Scientist: The target is a translation elongation factor-like protein from Anaerolineaceae, possibly a single domain: MEGKKVGEVVHYYDRISVAVIDVRGALKIGDTVHFLGHGSDFQQSISSMQIENEPILQANLGDMIALKTIKPVKRGTTLYVITD

The starting antibody Fv is: VH: EVQLQQSGAEVVRSGASVKLSCTASGFTITSYEMHWVKQRPEKGLEWIGWILAGRGAYYVPKFQGKATMTADTSSNTAYLQLSSLTSEDTAVYYCNAFKDNFDAIYDYWGQGTLVTVSA VL: DIVMTQSQKFMSTSVGDRVSITCKASQNVYNELAWYQQKPGQSPKLMIYSATSRYTGVPDRFTGSGSGTDFTLTISNMQSEDLADYFCQQYVIVDRTFGAGTKLELK

Here is the predicted structure of the unmutated complex.
Amino acid sequence: MEGKKVGEVVHYYDRISVAVIDVRGALKIGDTVHFLGHGSDFQQSISSMQIENEPILQANLGDMIALKTIKPVKRGTTLYVITD
Amino acid sequence: EVQLQQSGAEVVRSGASVKLSCTASGFTITSYEMHWVKQRPEKGLEWIGWILAGRGAYYVPKFQGKATMTADTSSNTAYLQLSSLTSEDTAVYYCNAFKDNFDAIYDYWGQGTLVTVSA
Amino acid sequence: DIVMTQSQKFMSTSVGDRVSITCKASQNVYNELAWYQQKPGQSPKLMIYSATSRYTGVPDRFTGSGSGTDFTLTISNMQSEDLADYFCQQYVIVDRTFGAGTKLELK
Repeated sequence: MEGKKVGEVVHYYDRISVAVIDVRGALKIGDTVHFLGHGSDFQQSISSMQIENEPILQANLGDMIALKTIKPVKRGTTLYVITD
Repeated sequence: EVQLQQSGAEVVRSGASVKLSCTASGFTITSYEMHWVKQRPEKGLEWIGWILAGRGAYYVPKFQGKATMTADTSSNTAYLQLSSLTSEDTAVYYCNAFKDNFDAIYDYWGQGTLVTVSA
Repeated sequence: DIVMTQSQKFMSTSVGDRVSITCKASQNVYNELAWYQQKPGQSPKLMIYSATSRYTGVPDRFTGSGSGTDFTLTISNMQSEDLADYFCQQYVIVDRTFGAGTKLELK
């Protein structure tokens, strides 16, 4: 499965299932992302994203975003946007 | 104190367009996802999409080309425009303001607007 | 699309009863599941989110349970004001979908 690297998990809040992502490539609402590494290997849709508790539709290189995940992830897990 | 007030019922001819409004009080729409939901008695609830005022919108594919969402931050009002109306567009339309700041969920609904499409 | 199925369209009940409404997803939605209440002539009201968390102001007689594909909304000690339509809704993917609803009626 091919994908473009778009970021890395830098923190995870287990109680609320939220990952903090250091964004390294374009990521938008409706994308499918693959979380890979450090025991993670799963995909999910991006249905919401936040910067500083404000919702956003798109994230770009240098953004630090919050993203709810369907499974726990560890620091260092890489995110890829799945291309069709 | 918190309220979403929607515009009144509409009777519109097939092929025309209609624009519905949803005005917020007690909070500022710019910090919320402003959602629109269609309800028909036999078809249930269908999500149309949501808008972030001043930042863009997401549309469920079925409603692309049918629905246009806009917002006016100065009047604290979200709008839904429906184009090329057919009988399938006869429904109640709700606006919904949603916010999840990971400490709390805020979920507010307007009272709904009935749109009736006549031949 | 993820299809949300509520197999019971109507349920007959009495005040004081324990009522359980079920919802099945066509694929895994994890815990990204909400329950809404809608009374005649009113807008939907959020009752449960994240499958089990009660929304602000929702009485503790409302309990959400389940995960993955099978979910239940349980009303203990049913009250007359609880007579309504109940819808489940998944939000695991951006194209959110609702169940067709279960209407609670008096016996």

Where is the site?

Colleague: It spans strands, loops and a little helix, mixing hydrophobic and charged side chains. Every structure and outcome here is computed, not measured. Numbering runs sequentially along each chain. Antibody residues carry HC or LC, for heavy or light chain; the rest are the target's.

Scientist: What do HC R55P, HC F102V and LC S50W do?

Colleague: Predicted affinity falls sharply. Originally, HC R55 hydrogen-bonds to the P55 backbone, HC F102 rests against I16, V18, Q50 and A66, and LC S50 grazes K68. The mutant cannot be placed reliably, but proline cannot donate that bond, and valine offers less surface.

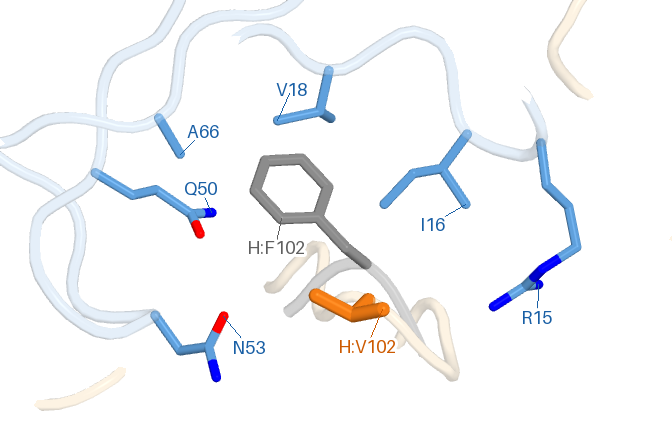
HC F102V near I16, V18 and Q50, with the old side chain gray, the new one orange and target residues blue. The close-ups each come from a single predicted structure, whose polar contacts are dashed; the text follows the consensus of the predictions, so the two can differ.

Scientist: And HC A57T with LC I93L?

Colleague: They are predicted to be strongly deleterious. HC A57 lies just within reach of L57, and LC I93 leans on S45. With no trustworthy model of the mutant complex, contacts don't explain the size of the loss.

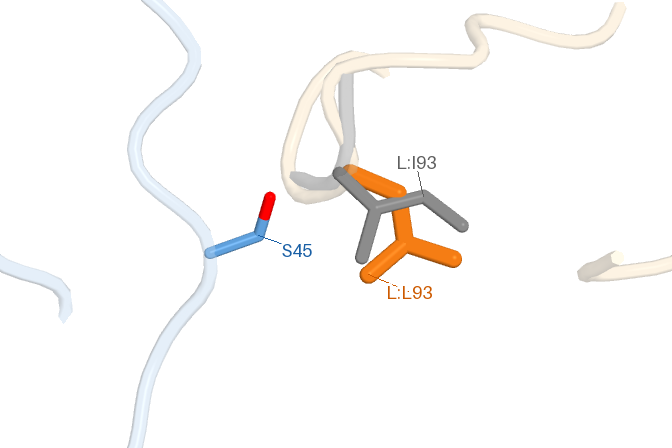
LC I93L beside target S45.

Scientist: What about HC K99R, LC E32F and LC V92I?

Colleague: Predicted binding is greatly improved, making this the incumbent, which subsequent mutants build on. In CDR-H3, the lysine only brushes N53, whereas arginine forms a salt bridge with E54. In CDR-L1, phenylalanine replaces an unengaged glutamate and covers K68 and I70, plausibly shielding their hydrocarbon portions. LC I92 stays peripheral. Hydrogen bonds also appear from HC S31 to E54, and from LC Y91 and LC R96 to S47. No single mutation can claim the gain.

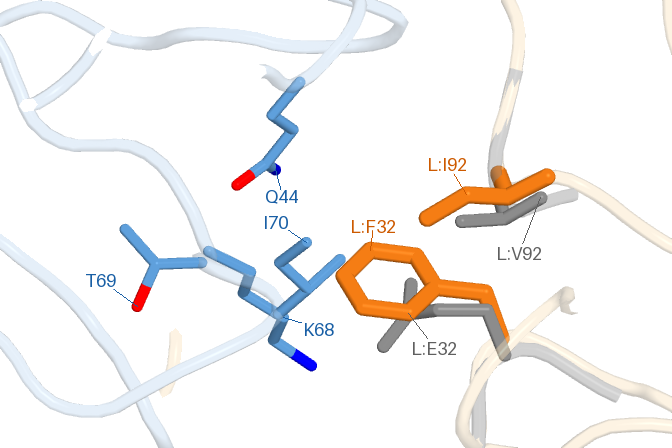
LC E32F and LC V92I near K68, T69 and I70.

Scientist: How do HC F102M and LC I93R fare?

Colleague: The mutant is expected to be a weaker binder. Methionine keeps I16, V18 and Q50 but misses A66 and K68, which the incumbent's ring reaches. Arginine only skims S45 and S47, so thinner packing at either position may be responsible.

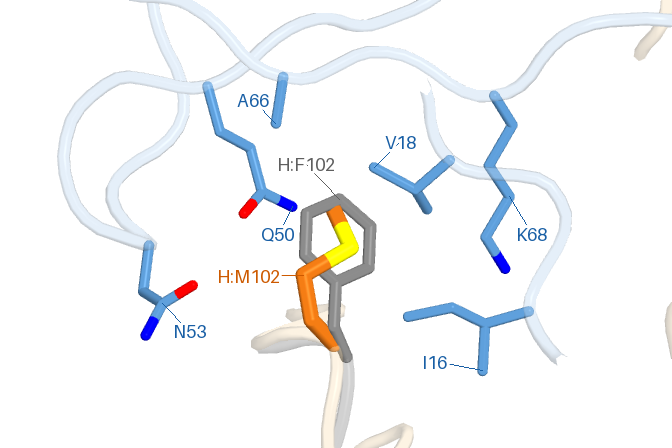
HC F102M among I16, V18, A66 and K68.

Scientist: And HC S31Q with HC F102L?

Colleague: Predicted binding is reduced. In CDR-H1, glutamine loses serine's hydrogen bond to E54, perhaps being too long. Leucine retains I16 and V18 and picks up N53, but gives up Q50, A66 and K68.

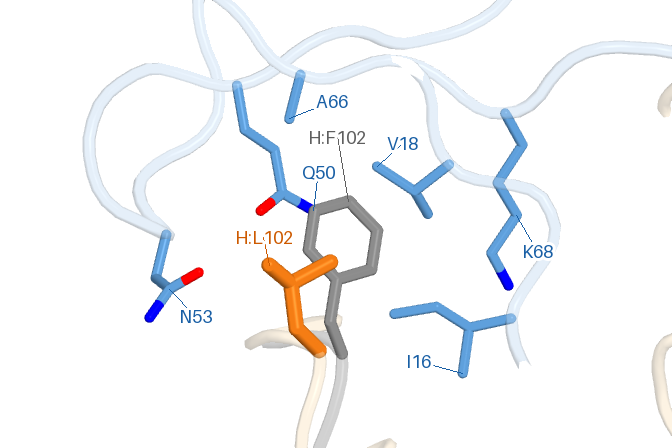
HC F102L near I16, V18 and N53.

Scientist: What happens with LC F32E, LC Y91R and LC I92V?

Colleague: Predicted affinity falls. Glutamate forms a salt bridge with K68, and LC S50 bonds to it too, but HC D100 loses its own bridge there. The ring's packing against I70 disappears, as do the bonds to S47 from LC positions 91 and 96. Valine remains marginal. The new polar contacts apparently cannot compensate.

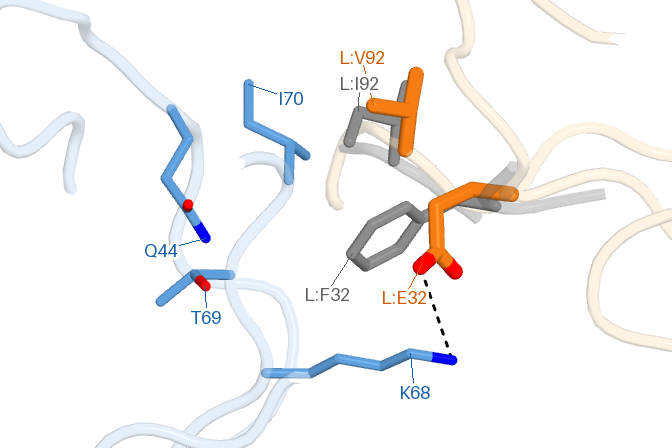
LC F32E and LC I92V near K68 and I70.

Scientist: How about HC R55L with LC I93Y?

Colleague: The pair is predicted to be deleterious. In CDR-H2, leucine's side chain cannot reproduce arginine's hydrogen bond to the P55 backbone. In CDR-L3, tyrosine, despite its size, touches S45 less than isoleucine does.

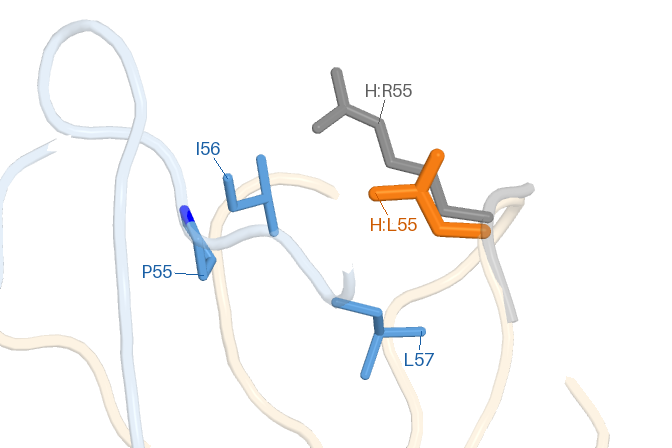
HC R55L beside P55, I56 and L57.

Scientist: And HC T30N, HC F102Q and LC F32V?

Colleague: Weaker binding is expected. Glutamine hydrogen-bonds to Q50 but keeps only I16 of the ring's hydrophobic partners. Valine abandons K68 and scarcely reaches I70, while asparagine, like threonine, just brushes E54. The light chain's bonds to S47 vanish too. Lost nonpolar coverage probably contributes.

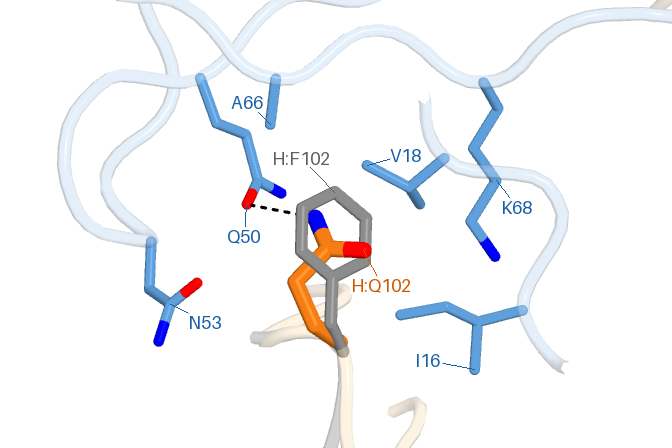
HC F102Q near I16, V18 and Q50.

Scientist: What of HC S31V, HC L52Y, HC R55H and HC A57D?

Colleague: Predicted affinity drops steeply, and no dependable pose emerges. The mutations replace hydrogen-bonding partners of E54 and P55, enlarge the leucine lying across P55, I56 and L57, and put a charge where alanine grazes L57. Any of these could hurt.

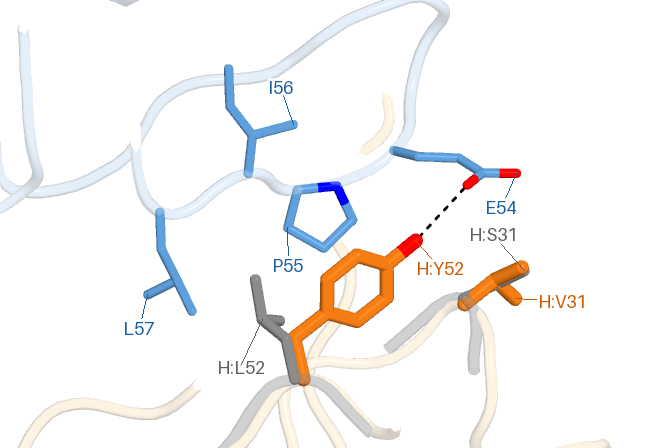
HC L52Y and HC S31V along E54, P55, I56 and L57.

Scientist: And HC L52Y, HC R99K, HC F102H and LC R96N?

Colleague: This is expected to be a much weaker binder. The outgoing residues supply hydrophobic packing, the E54 salt bridge and a bond to the S47 backbone. Shorter replacements for the arginines might not reach, but the new contacts are too uncertain to judge.

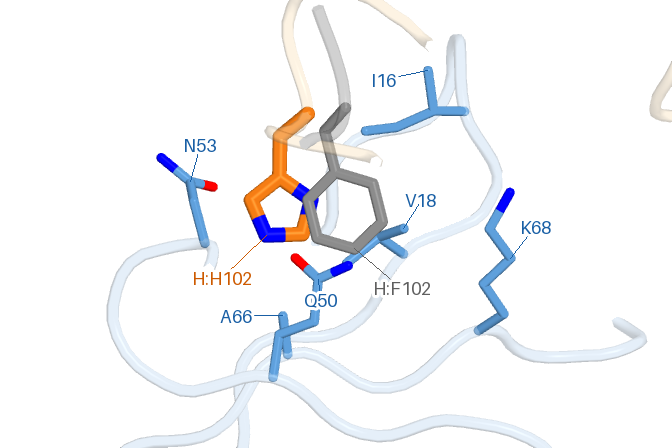
HC F102H near I16, V18 and A66.

Scientist: What do HC D103G and LC N31F do?

Colleague: Predicted affinity rises, and this becomes the incumbent. Neither original residue contacts the target consistently. The new CDR-L1 phenylalanine settles against S17, K68 and I70, while glycine lightly touches I16. HC F102 trades V18, Q50 and A66 for Y13. Added ring packing, a more pliable CDR-H3, or both may help.

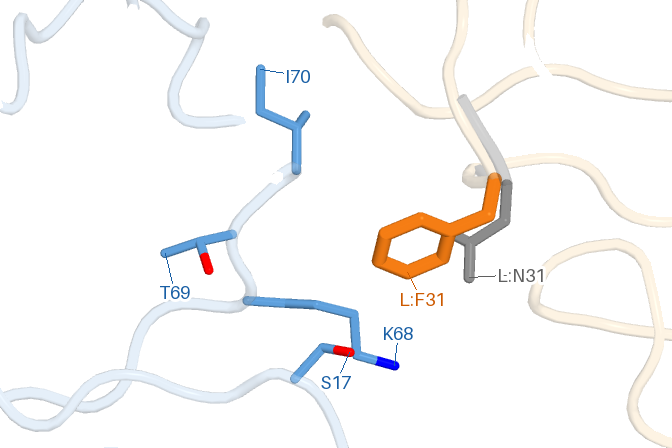
LC N31F beside S17, K68 and I70.

Scientist: How about HC S31K, HC G56F, HC F102W and LC S50T?

Colleague: Predicted binding is greatly reduced. Tryptophan adds V18, V20 and A66, phenylalanine presses on L57 where glycine hardly reaches, and threonine still grazes K68. However, E54 loses both its hydrogen bond from HC S31 and its salt bridge with HC R99, which seems to outweigh the extra packing.

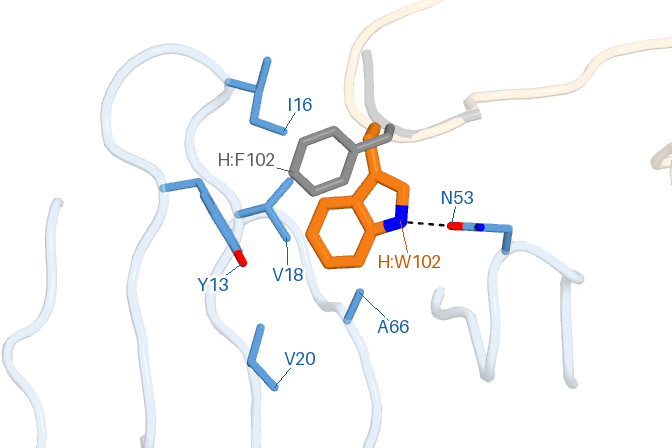
HC F102W among Y13, I16, V18, V20 and A66.

Scientist: And HC D100G with LC Y91W?

Colleague: They are predicted to be highly deleterious. Both positions keep their backbone hydrogen bonds, to Q50 and S47 respectively. Glycine, though, removes the salt bridge to K68, and tryptophan now lies against that lysine. Covering a charge while removing its partner may be costly.

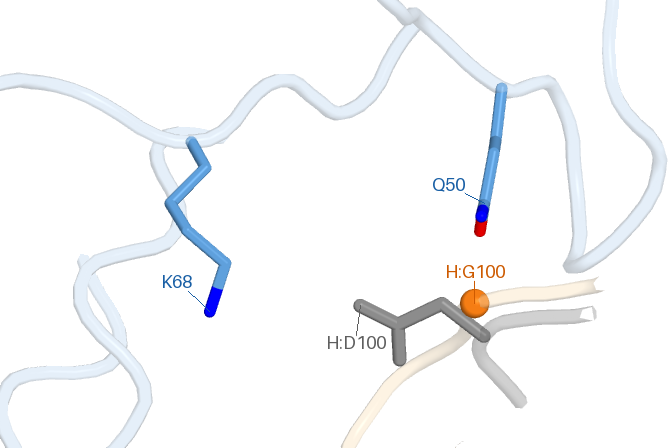
HC D100G near Q50 and K68.

Scientist: What about HC T30Y, HC S31H, HC A53P and LC Y91H?

Colleague: The set is predicted to be beneficial and joins the incumbent. HC H31 preserves serine's hydrogen bond to E54 and adds packing against it. HC Y30 still only brushes E54, HC P53 makes no lasting contact, and LC H91 keeps the backbone bond to S47. Fuller contact with E54 is a plausible cause, though no mutant isolates it.

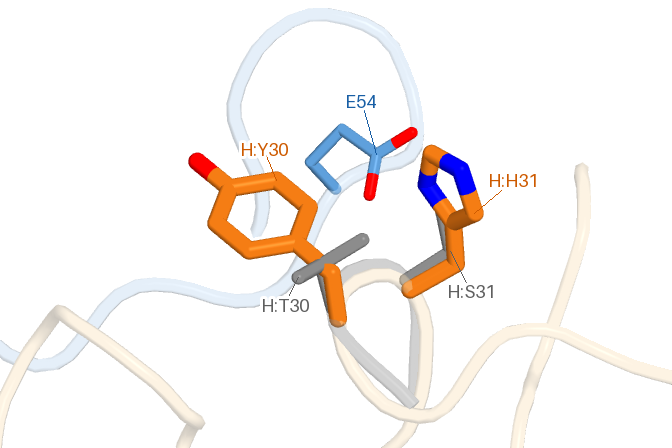
HC S31H and HC T30Y beside E54.

Scientist: And HC D100Y with LC I92Q?

Colleague: Predicted binding is reduced. Tyrosine keeps the backbone bond to Q50 and rests against V18 and K68, but sacrifices the salt bridge. Glutamine loses a faint contact with I70, and LC F32 leaves T69. Again, packing appears a poor substitute for charge pairing.

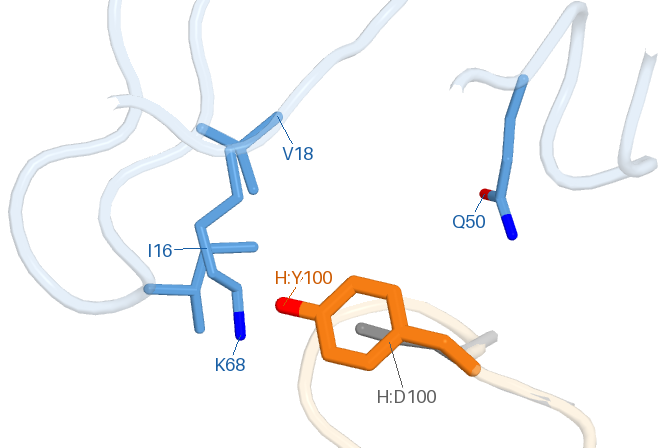
HC D100Y near V18, Q50 and K68.

Scientist: Which design comes out best overall?

Colleague: The one carrying HC T30Y, HC S31H, HC A53P, HC K99R, HC D103G, LC N31F, LC E32F, LC Y91H and LC V92I. Its interface is confidently modelled, and it is expected to bind far more strongly than the start: VH: EVQLQQSGAEVVRSGASVKLSCTASGFTIYHYEMHWVKQRPEKGLEWIGWILPGRGAYYVPKFQGKATMTADTSSNTAYLQLSSLTSEDTAVYYCNAFRDNFGAIYDYWGQGTLVTVSA VL: DIVMTQSQKFMSTSVGDRVSITCKASQNVYFFLAWYQQKPGQSPKLMIYSATSRYTGVPDRFTGSGSGTDFTLTISNMQSEDLADYFCQQHIIVDRTFGAGTKLELK

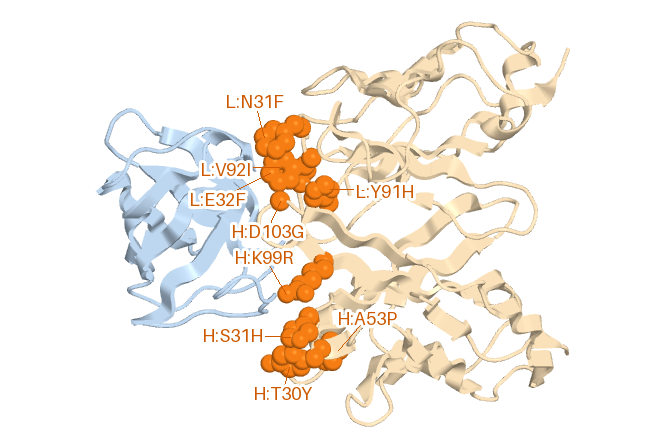
The whole final complex, with the target pale blue, the binder pale orange and side chains that differ from the start as orange spheres.

Scientist: So what does this target want from a binder?

Colleague: The predictions favor paired charges flanked by rings. E54 takes arginine at HC 99 and a hydrogen-bonding histidine at HC 31. K68 takes aspartate at HC 100, with phenylalanines at LC 31 and LC 32 covering it and I70. Phenylalanine at HC 102 suits Y13 and I16, while HC W50 and HC L52 cover the hydrophobic surface around L57. Arginines at HC 55 and LC 96 bond to the backbones of P55 and S47.

The predictions disfavor trading either salt bridge for bulk, or replacing HC F102, HC R55 or LC I93 with the alternatives discussed. Because those mutations always come with others, each individual preference remains an inference.